# Shaping a helical binder to an aromatic, mixed-charge surface

The target is a neoverrucotoxin subunit alpha-like protein from the surfperch family, Embiotocidae. The chemical problem is a mixed one. The site offers broad aromatic residues (W127, F129, W144, W200), which favor close, greasy contact, but polar and charged groups sit among them: N117, N138 and N147, the acid E93 and the base K111. A binder must cover the rings without leaving the polar groups unanswered.

Target sequence: MKCVTYIRRGETIHLTCFASGRGQTARQRPPLDPNTANNHVLLSDDNKKVTYGEDQGYPDNPARFGKHPQVLCREGLSGQHYWEVERSDLYVEHLGVAVAYKGIDRKQDSKVSAFGNNDLSWYHGLWSFPKEDGTGYNTGLSAWHENKMTSLCYVGWKRVGVYLNWPAGTLSFYQVCSDTLTHLYTFRNRFSEPLYPAFWLAKPGNYVTLCPVE

Starting binder sequence: MDIKKLLKRLMKYLFEILEFDDEHDDEFKEERKVFFEVSHKFFRNILINGENDEDDLEELKKAYERMKKNKDRFPAKFDGFFEEWDELIELFE

Structure prediction before any mutation:
């Protein structure tokens, strides 16, 4: 049995998905599409792990991100879907999760191809900077769409849950700690096309992993 | 000049600006939040895209001028921030 529960910021929820007649359910591990990966984006773990690394020299093609260290998942989603992403423990300068329409620009070195900087993509990013006194990190979370940024809480996630309710026009992000979800942000939009899960990372050695489903 | 290093240093100040507690002035708190959001957007766009457009720069200038008018409300530890921010604005003029 699966159901989805949404609670306002600061409340703890257990996200339970429900089975639909189509079998598209939350708790999916959507595989990454190697044809879209930027040259510095390395895929492993059967296209479920993304690492920023050395230039791989991938063959160019129309679908590959040429400038930004970004990658899309293979399948566009419509319906109700939930997935979780876990990041590396390393200091992150900039790292995030997104969804995008298939038609997002792949090649320009500009806002039209950067997740969250245009009307074809929605981005949730994490920034971390070392504190001057060496006692840890200042961490900022943000949400971006159409080059508009909303500041969120200042506690970084190690693991983030993403819930897409395409028919309702919502995309929500949750901090995941053990079996507890804390709501971070919800985009409300009228979606018109399938949405592709996506990632951005730009610091060598950092990675993100699509978490196994239960 | 290493613009990326300057931006990262200023980003640390931005978190302190946002967290600065003036319990008796909700309007000033909201102005600091706007300044943080505008500055963070500008910095991310420089760091990610290598540039910003004219509208982003104008937003930044307006938000900074509001903070500058209230400079005397900040502890002296923020004097360096305003000096470095003045330098930042000059680089993009």
């Amino acid at each position: 049995m699966k159901c989805v529960t949404y609670i306002r910021r600061g409340e703890t929820i257990h996200l339970t998905c429900f089975a639909s007649g189509r079998g598209q359910t939350a708790r999916q591990r959507p595989p990454l599409d190697p044809n879209t990966a930027n040259n510095h984006v390395l895929l492993s773990d059967d296209n479920k792990k993304v690492t920023y690394g050395e230039d791989q020299g991938y063959p160019d093609n129309p679908a590959r991100f040429g400038k930004h260290p970004q990658v899309l998942c293979r399948e566009g989603l419509s319906g109700q879907h939930y997935w979780e992403v876990e990041r590396s423990d390393l200091y992150v300068e900039h790292l995030g999760v997104a969804v995008a329409y298939k038609g997002i620009d792949r090649k320009q070195d500009s806002k039209v191809s950067a997740f969250g900087n245009n009307d074809l993509s929605w981005y949730h990013g994490l920034w971390s900077f070392p504190k001057e006194d060496g006692t840890g990190y200042n961490t900022g979370l943000s949400a971006w769409h159409e080059n508009k940024m909303t500041s969120l809480c200042y506690v970084g996630w190690k693991r983030v849950g993403v819930y897409l309710n395409w028919p309702a026009g919502t995309l929500s992000f949750y901090q995941v700690c053990s079996d507890t979800l804390t709501h971070l942000y919800t985009f409300r939009n009228r979606f018109s096309e399938p949405l592709y899960p996506a990632f951005w990372l730009a610091k060598p050695g950092n990675y993100v992993t699509l978490c196994p489903v239960e | 000049m290493d613009i990326k290093k300057l931006l990262k240093r200023l980003m640390k100040y931005l978190f302190e600006i946002l967290e600065f507690d003036d319990e008796h002035d909700d309007e000033f708190k909201e102005e600091r939040k706007v300044f943080f959001e505008v500055s963070h957007k500008f910095f991310r766009n420089i760091l990610i895209n290598g540039e910003n457009d004219e509208d982003d720069l104008e937003e930044l200038k307006k938000a900074y001028e509001r903070m500058k008018k209230n400079k005397d409300r900040f502890p002296a530890k923020f004097d360096g921030f305003f000096e470095e921010w003045d330098e930042l604005i000059e680089l993009f003029e």

The starting binder is a small helical protein. Its helix 1 lies near the target's W127, F129 and N138. Helix 2 runs past M149, S151, W144, H94 and W200, and the acids D53 and D56 face K111. Each trial altered the best design so far, and an altered design replaced it only if predicted to bind better. Structures and binding outcomes alike were computed from models, not measured, so whether any of these designs really binds is unknown.

## Trial 1: K12→W/R44→E

For mutant K12→W/R44→E, predicted target binding diminished, and the starting design stayed in place. K12, on helix 1, had rested against the target's F129. R44, on helix 2, had touched H94 and W144 and hydrogen-bonded to N117. The variant's placement was too uncertain to read new contacts. The charge reversal at 44 may have hurt, but the two edits cannot be separated.

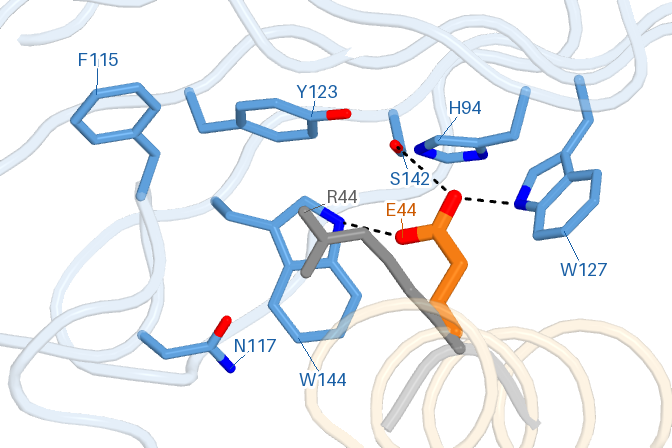
Close-up of R44→E, with the old side chain in gray, the new one in orange and target residues, including H94, N117 and W144, in blue. Throughout, dashed lines are the polar contacts of just the one model drawn; some don't hold up in repeat predictions, and the text doesn't count them.

## Trial 2: K41→T

Under K41→T, predicted affinity for the target went up, and the edit was carried forward. Position 41 is on helix 2, where both lysine and threonine touched the target's W144. Nearby, E37 gained contact with T150 and a hydrogen bond to the backbone of S151, while K8 lost its salt bridge with E93. Threonine may suit the tryptophan better because it brings no charge to the ring.

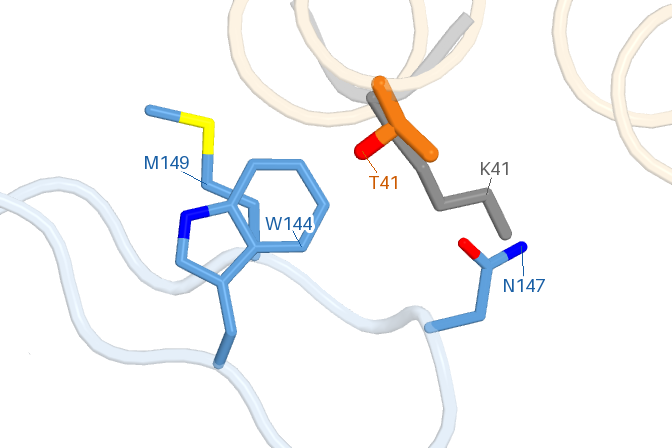
Close-up of K41→T beside the target's W144, N147 and M149.

## Trial 3: H40→M/T41→Q

The affinity of the H40→M/T41→Q variant was estimated to be lower than that of the best design so far, so neither edit was kept. On helix 2, M40 kept H40's contacts with the target's W127 and M149 but lost W144. Q41 gained K148, M149 and a hydrogen bond to M149's backbone. Elsewhere, E37 lost M149 and T150, and D56 lost its salt bridge with K111. Losing that charge pairing may have outweighed the local gains.

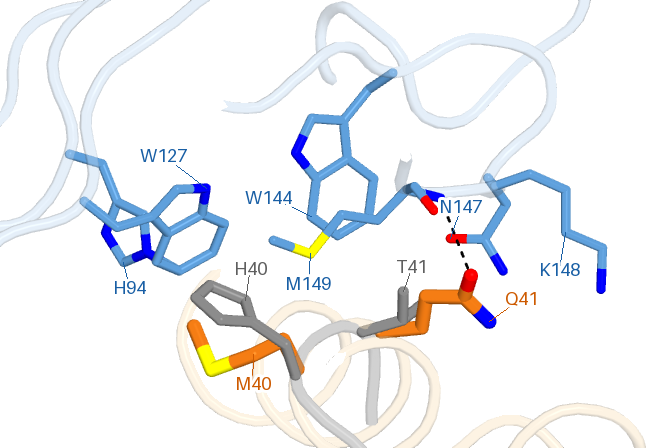
Close-up of H40→M and T41→Q near the target's W127, W144, K148 and M149.

## Trial 4: K8→R/K33→Q

Computed for K8→R/K33→Q: weaker binding to the target, and the best design so far stood. On helix 1, K8 had no steady partner, whereas R8 formed a salt bridge with the target's E93. On helix 2, K33 had touched S151 and hydrogen-bonded to its backbone; Q33 only grazed it. The lost hydrogen bond may have cost more than the new salt bridge gave, though the edits were made together.

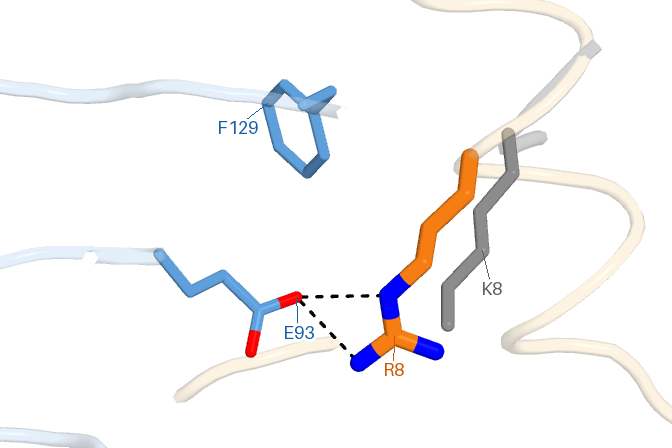
Close-up of K8→R, with the target's E93 and F129.

## Trial 5: F15→N/E16→D/D22→V

In the F15→N/E16→D/D22→V variant, the predicted bond with the target was stronger than in the best design so far, and all three edits were carried forward. On helix 1, F15 had touched the target's W127 and N138. N15 touched F129 and N138 and hydrogen-bonded to N138, a plausible match of polar groups. Positions 16 and 22 had no steady contact before or after. L18 gained W127, and N49 gained a hydrogen bond to H68. No single edit can claim the credit.

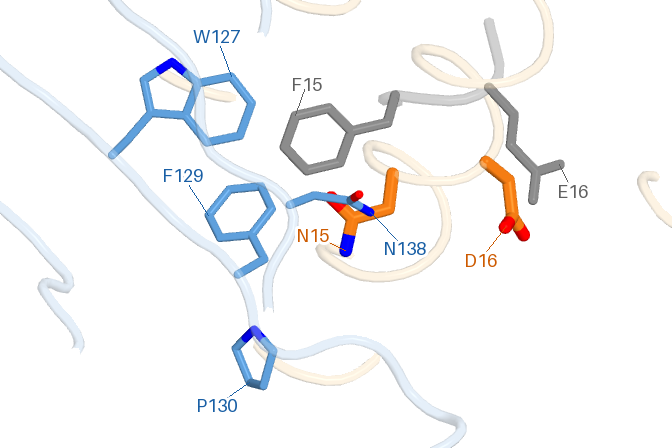
Close-up of F15→N and E16→D near the target's W127, F129, P130 and N138.

## Trial 6: T41→S/E51→D/D56→S

T41→S/E51→D/D56→S left the binder's predicted hold on the target much looser, and it was set aside. S41 still touched the target's W144, and E51's faint contact with S110 vanished. At the start of helix 3, D56 had formed a salt bridge with K111 and a hydrogen bond to N147; S56 only brushed N147. R44 gained a hydrogen bond to F115's backbone, while N49 lost its bond to H68. Uncharged serine cannot pair with K111, a likely part of the loss.

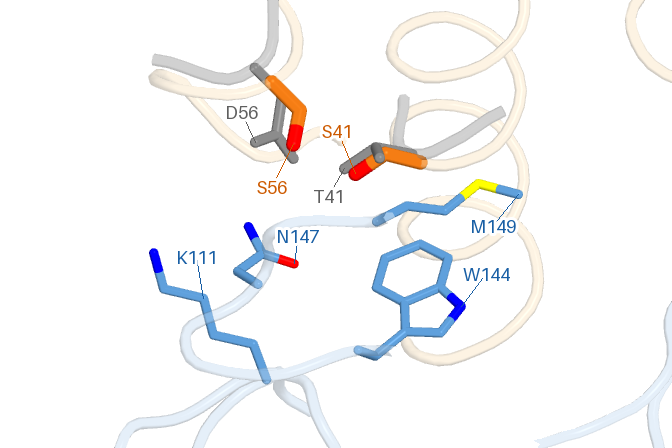
Close-up of T41→S and D56→S near the target's K111, W144, N147 and M149.

## Trial 7: N45→F/N49→F/E51→M

For mutant N45→F/N49→F/E51→M, predicted target binding diminished greatly, and none of the edits was kept. N45, on helix 2, had touched the target's K111 and hydrogen-bonded to N117 and N147. N49, near that helix's end, had touched S110 and bonded to H68, while E51 grazed S110. The new pose was too uncertain to interpret. One possible cost is at 45, where phenylalanine's side chain cannot replace the hydrogen bonds, but the trial does not isolate it.

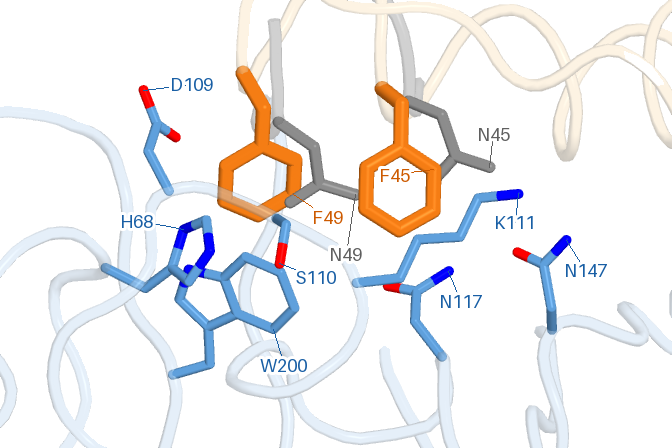
Close-up of N45→F and N49→F, laid onto the earlier design's pose, near the target's H68, K111, N117 and N147.

## Trial 8: L14→V/F36→K

Under L14→V/F36→K, predicted affinity for the target went down sharply, and the best design so far was unchanged. L14, on helix 1, had lightly met the target's F129, and F36, on helix 2, had covered W127 and M149. No dependable pose showed what replaced these contacts. A charged lysine is probably a poor substitute for an aromatic ring in this greasy spot, though valine changed at the same time.

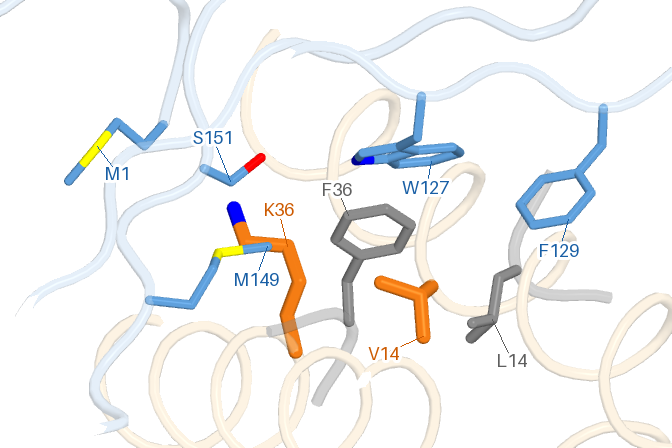
Close-up of L14→V and F36→K near the target's W127, F129, M149 and S151.

## Trial 9: E19→R/H40→L

The affinity of the E19→R/H40→L variant was estimated to be lower than that of the best design so far, and both edits were dropped. E19, on helix 1, had hydrogen-bonded to the target's N138; R19 found no steady partner. On helix 2, L40 kept all of H40's contacts, with W127, F129 and M149. The lost hydrogen bond is the clearest visible cost, but it may not be the only one.

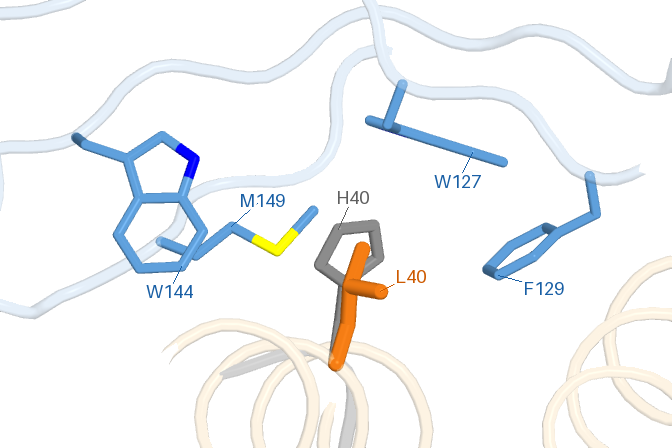
Close-up of H40→L near the target's W127, F129, W144 and M149.

## Trial 10: L18→F/N49→F

Computed for L18→F/N49→F: tighter binding to the target, and both edits were carried forward. On helix 1, L18 had touched the target's W127 and Y154, but F18 had no steady contact. On helix 2, N49 gave up its hydrogen bond to H68, while F49 touched H68, D109, S110, K111 and A114. R44 lost H94. The larger ring's wider contact may explain the gain, though the edits were not tested apart.

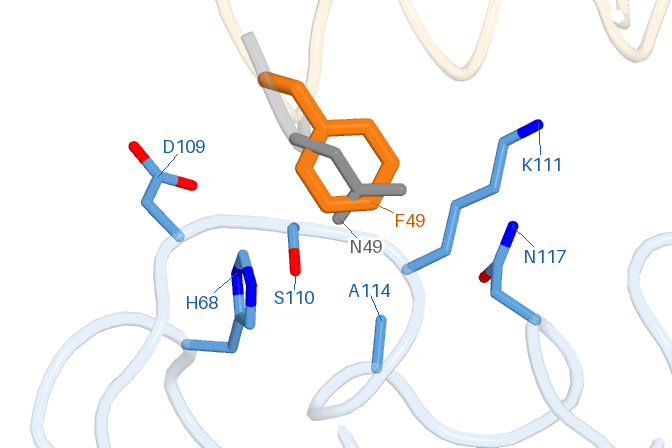
Close-up of N49→F among the target's H68, D109, S110, K111, A114 and N117.

## Trial 11: F36→Y/R44→F

In the F36→Y/R44→F variant, the predicted bond with the target was weaker than in the best design so far, so neither edit was kept. Both positions are on helix 2. Y36 kept the target's S151 but exchanged W127 for M149, while F44 kept W144 and W200. H40 gained W144 and F49 gained N117, but N45 lost its hydrogen bond to N117, I48 lost H94 and D53 lost contact with K111. Losing arginine's charge may have mattered, but this pair cannot settle it.

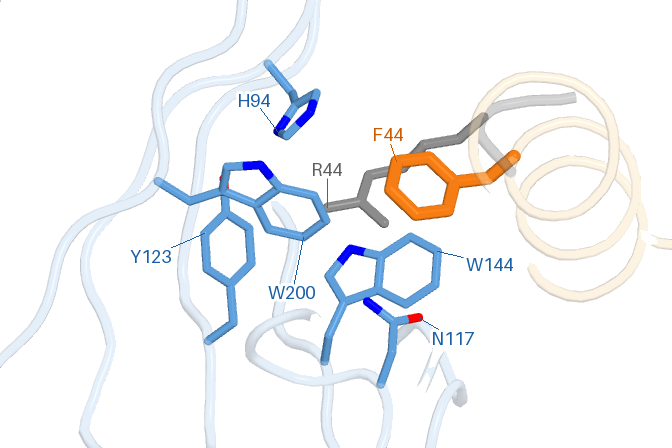
Close-up of R44→F near the target's H94, N117, W144 and W200.

## Trial 12: R44→T

R44→T left the binder's predicted hold on the target looser, and arginine stayed. R44 had touched the target's W144 and W200; T44 reached only W144. I48 lost both H94 and W200, and D53 lost contact with K111, despite new contacts from K33 to S151 and F49 to N117. With one edit, the result belongs to this position: threonine is probably too small to cover both tryptophans.

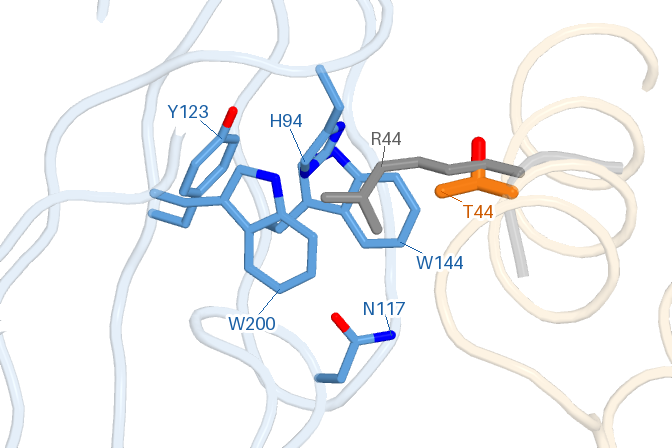
Close-up of R44→T near the target's H94, N117, W144 and W200.

## Trial 13: K33→G/R44→F/D56→V

For mutant K33→G/R44→F/D56→V, predicted target binding diminished greatly, and the best design so far remained. K33 had hydrogen-bonded to the backbone of the target's S151, R44 had touched W144 and W200, and D56 had paired with K111 and hydrogen-bonded to N147. The variant's pose was not reliable enough to compare. Valine cannot supply D56's charge, a plausible contributor among three simultaneous changes.

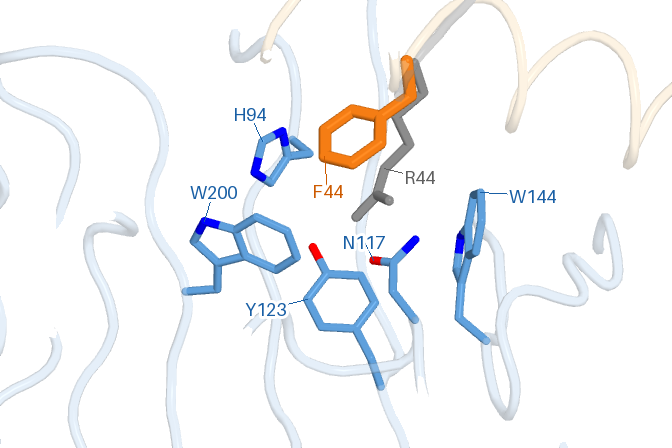
Close-up of R44→F, laid onto the earlier design's pose, near the target's H94, N117, W144 and W200.

## Trial 14: E37→A/D53→M

Under E37→A/D53→M, predicted affinity for the target went down sharply, and both edits were rejected. On helix 2, E37 had touched the target's M149, T150 and S151, with hydrogen bonds to S151 and its backbone; A37 merely grazed M149. In the loop, M53 still touched K111 but lost D53's salt bridge. H40's new contact with W144 did not compensate. Both replacements removed an acid, which probably hurt, in shares that cannot be divided.

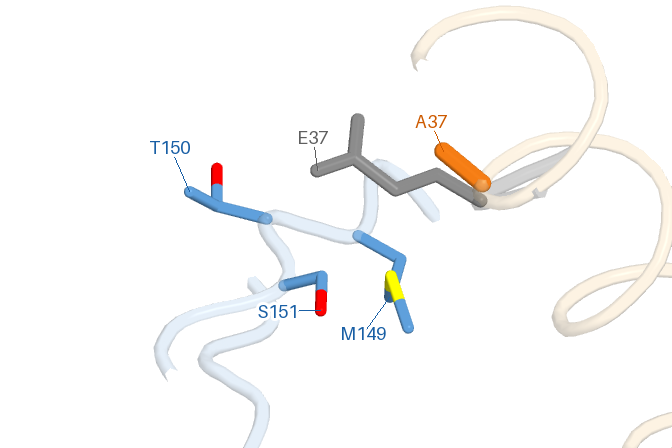
Close-up of E37→A near the target's M149, T150 and S151.

## Trial 15: R9→T/I48→Y

The affinity of the R9→T/I48→Y variant was estimated to be higher than that of the best design so far, and both edits were carried forward. R9, on helix 1, had only skimmed the target's E132, and T9 had no steady contact. On helix 2, Y48 kept I48's contacts with H94 and W200 and added hydrogen bonds to E93 and H94. H40 also bonded to H94, K33 touched S151 and T41 touched N147, while N15 lost contact with N138 and D53 with K111. Tyrosine's mix of ring and hydroxyl plausibly suits this spot.

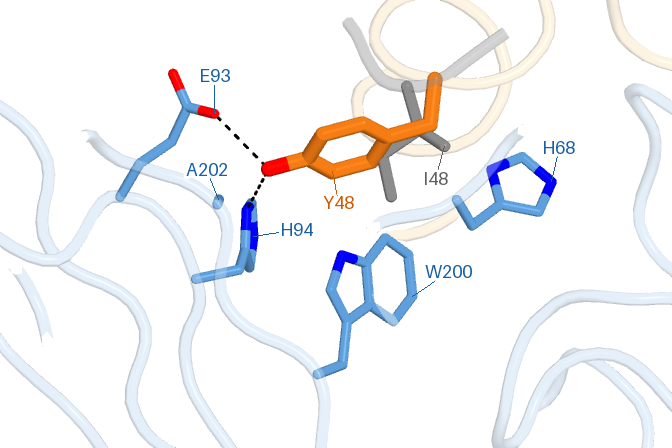
Close-up of I48→Y near the target's H68, E93, H94 and W200.

## Trial 16: L14→A/R44→N

Computed for L14→A/R44→N: much weaker binding to the target, and neither edit was kept. A14 lost L14's contact with the target's F129. N44 kept W144 but lost H94 and W200. H40's hydrogen bond to H94, L47's contact with E93 and Y48's contact with W200 also disappeared. Both new side chains are smaller, which probably left the rings less covered.

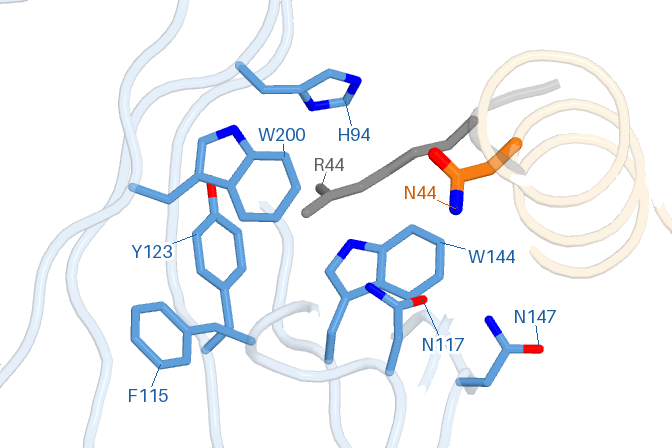
Close-up of R44→N near the target's H94, N117, W144 and W200.

## Trial 17: E37→D

In the E37→D variant, the predicted bond with the target was weaker than in the best design so far, so glutamate stayed. D37 kept every contact with the target's M149, T150 and S151, and even added a hydrogen bond to S151. R44 gained one to N117. Farther away, E19 lost N138, K33 lost S151 and H40 lost its hydrogen bond to H94. The contacts at 37 do not explain the result; the shorter acid may have disturbed its surroundings.

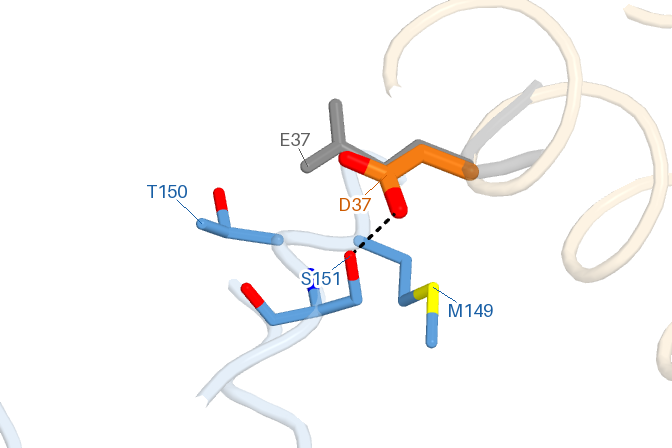
Close-up of E37→D near the target's M149, T150 and S151.

## The best design

The best design overall was the one reached with R9→T/I48→Y. It also carries K41→T, F15→N/E16→D/D22→V and L18→F/N49→F, and its predicted binding is far stronger than the starting design's.

Final binder sequence: MDIKKLLKTLMKYLNDIFEFDVEHDDEFKEERKVFFEVSHTFFRNILYFGENDEDDLEELKKAYERMKKNKDRFPAKFDGFFEEWDELIELFE

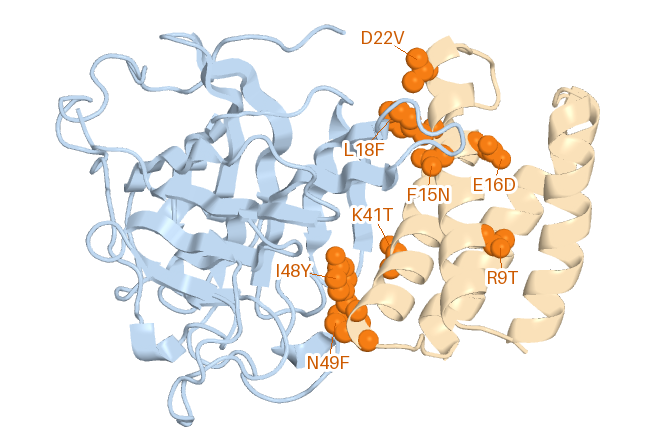
The whole final complex, with the target in pale blue, the binder in pale orange and the side chains that differ from the start as orange spheres.

## What this target wants from a binder

The predictions favor a helix 2 that covers aromatic rings while answering the polar groups between them. Position 44 favors arginine, against W144, W200 and H94: glutamate, phenylalanine, threonine and asparagine all appeared in weaker designs, though only threonine was tested alone. Position 37 favors glutamate beside M149 to S151, since even aspartate, tested alone, was predicted to be worse. Position 41 favors small, uncharged threonine over lysine beside W144.

Tyrosine at 48 and phenylalanine at 49 look favorable, the first for combining ring contact with hydrogen bonds, the second for broad contact around S110 and K111. Each arrived with another edit, and phenylalanine at 49 also appeared in a much weaker combination, so its value may depend on its neighbors.

On helix 1, leucine at 14 meets F129, and asparagine at 15 and glutamate at 19 answer N138. F36 covers W127, and the acids D53 and D56 face K111. Replacing L14, E19, F36, D53 or D56 coincided with weaker predictions, always alongside other edits, so these are cautious preferences.

What the predictions advise against is removing the acids near K111, shrinking or reversing the charge of the side chain at 44, and putting a charge where F36 meets the rings. A new contact is not enough by itself: several weaker designs gained one while losing others elsewhere.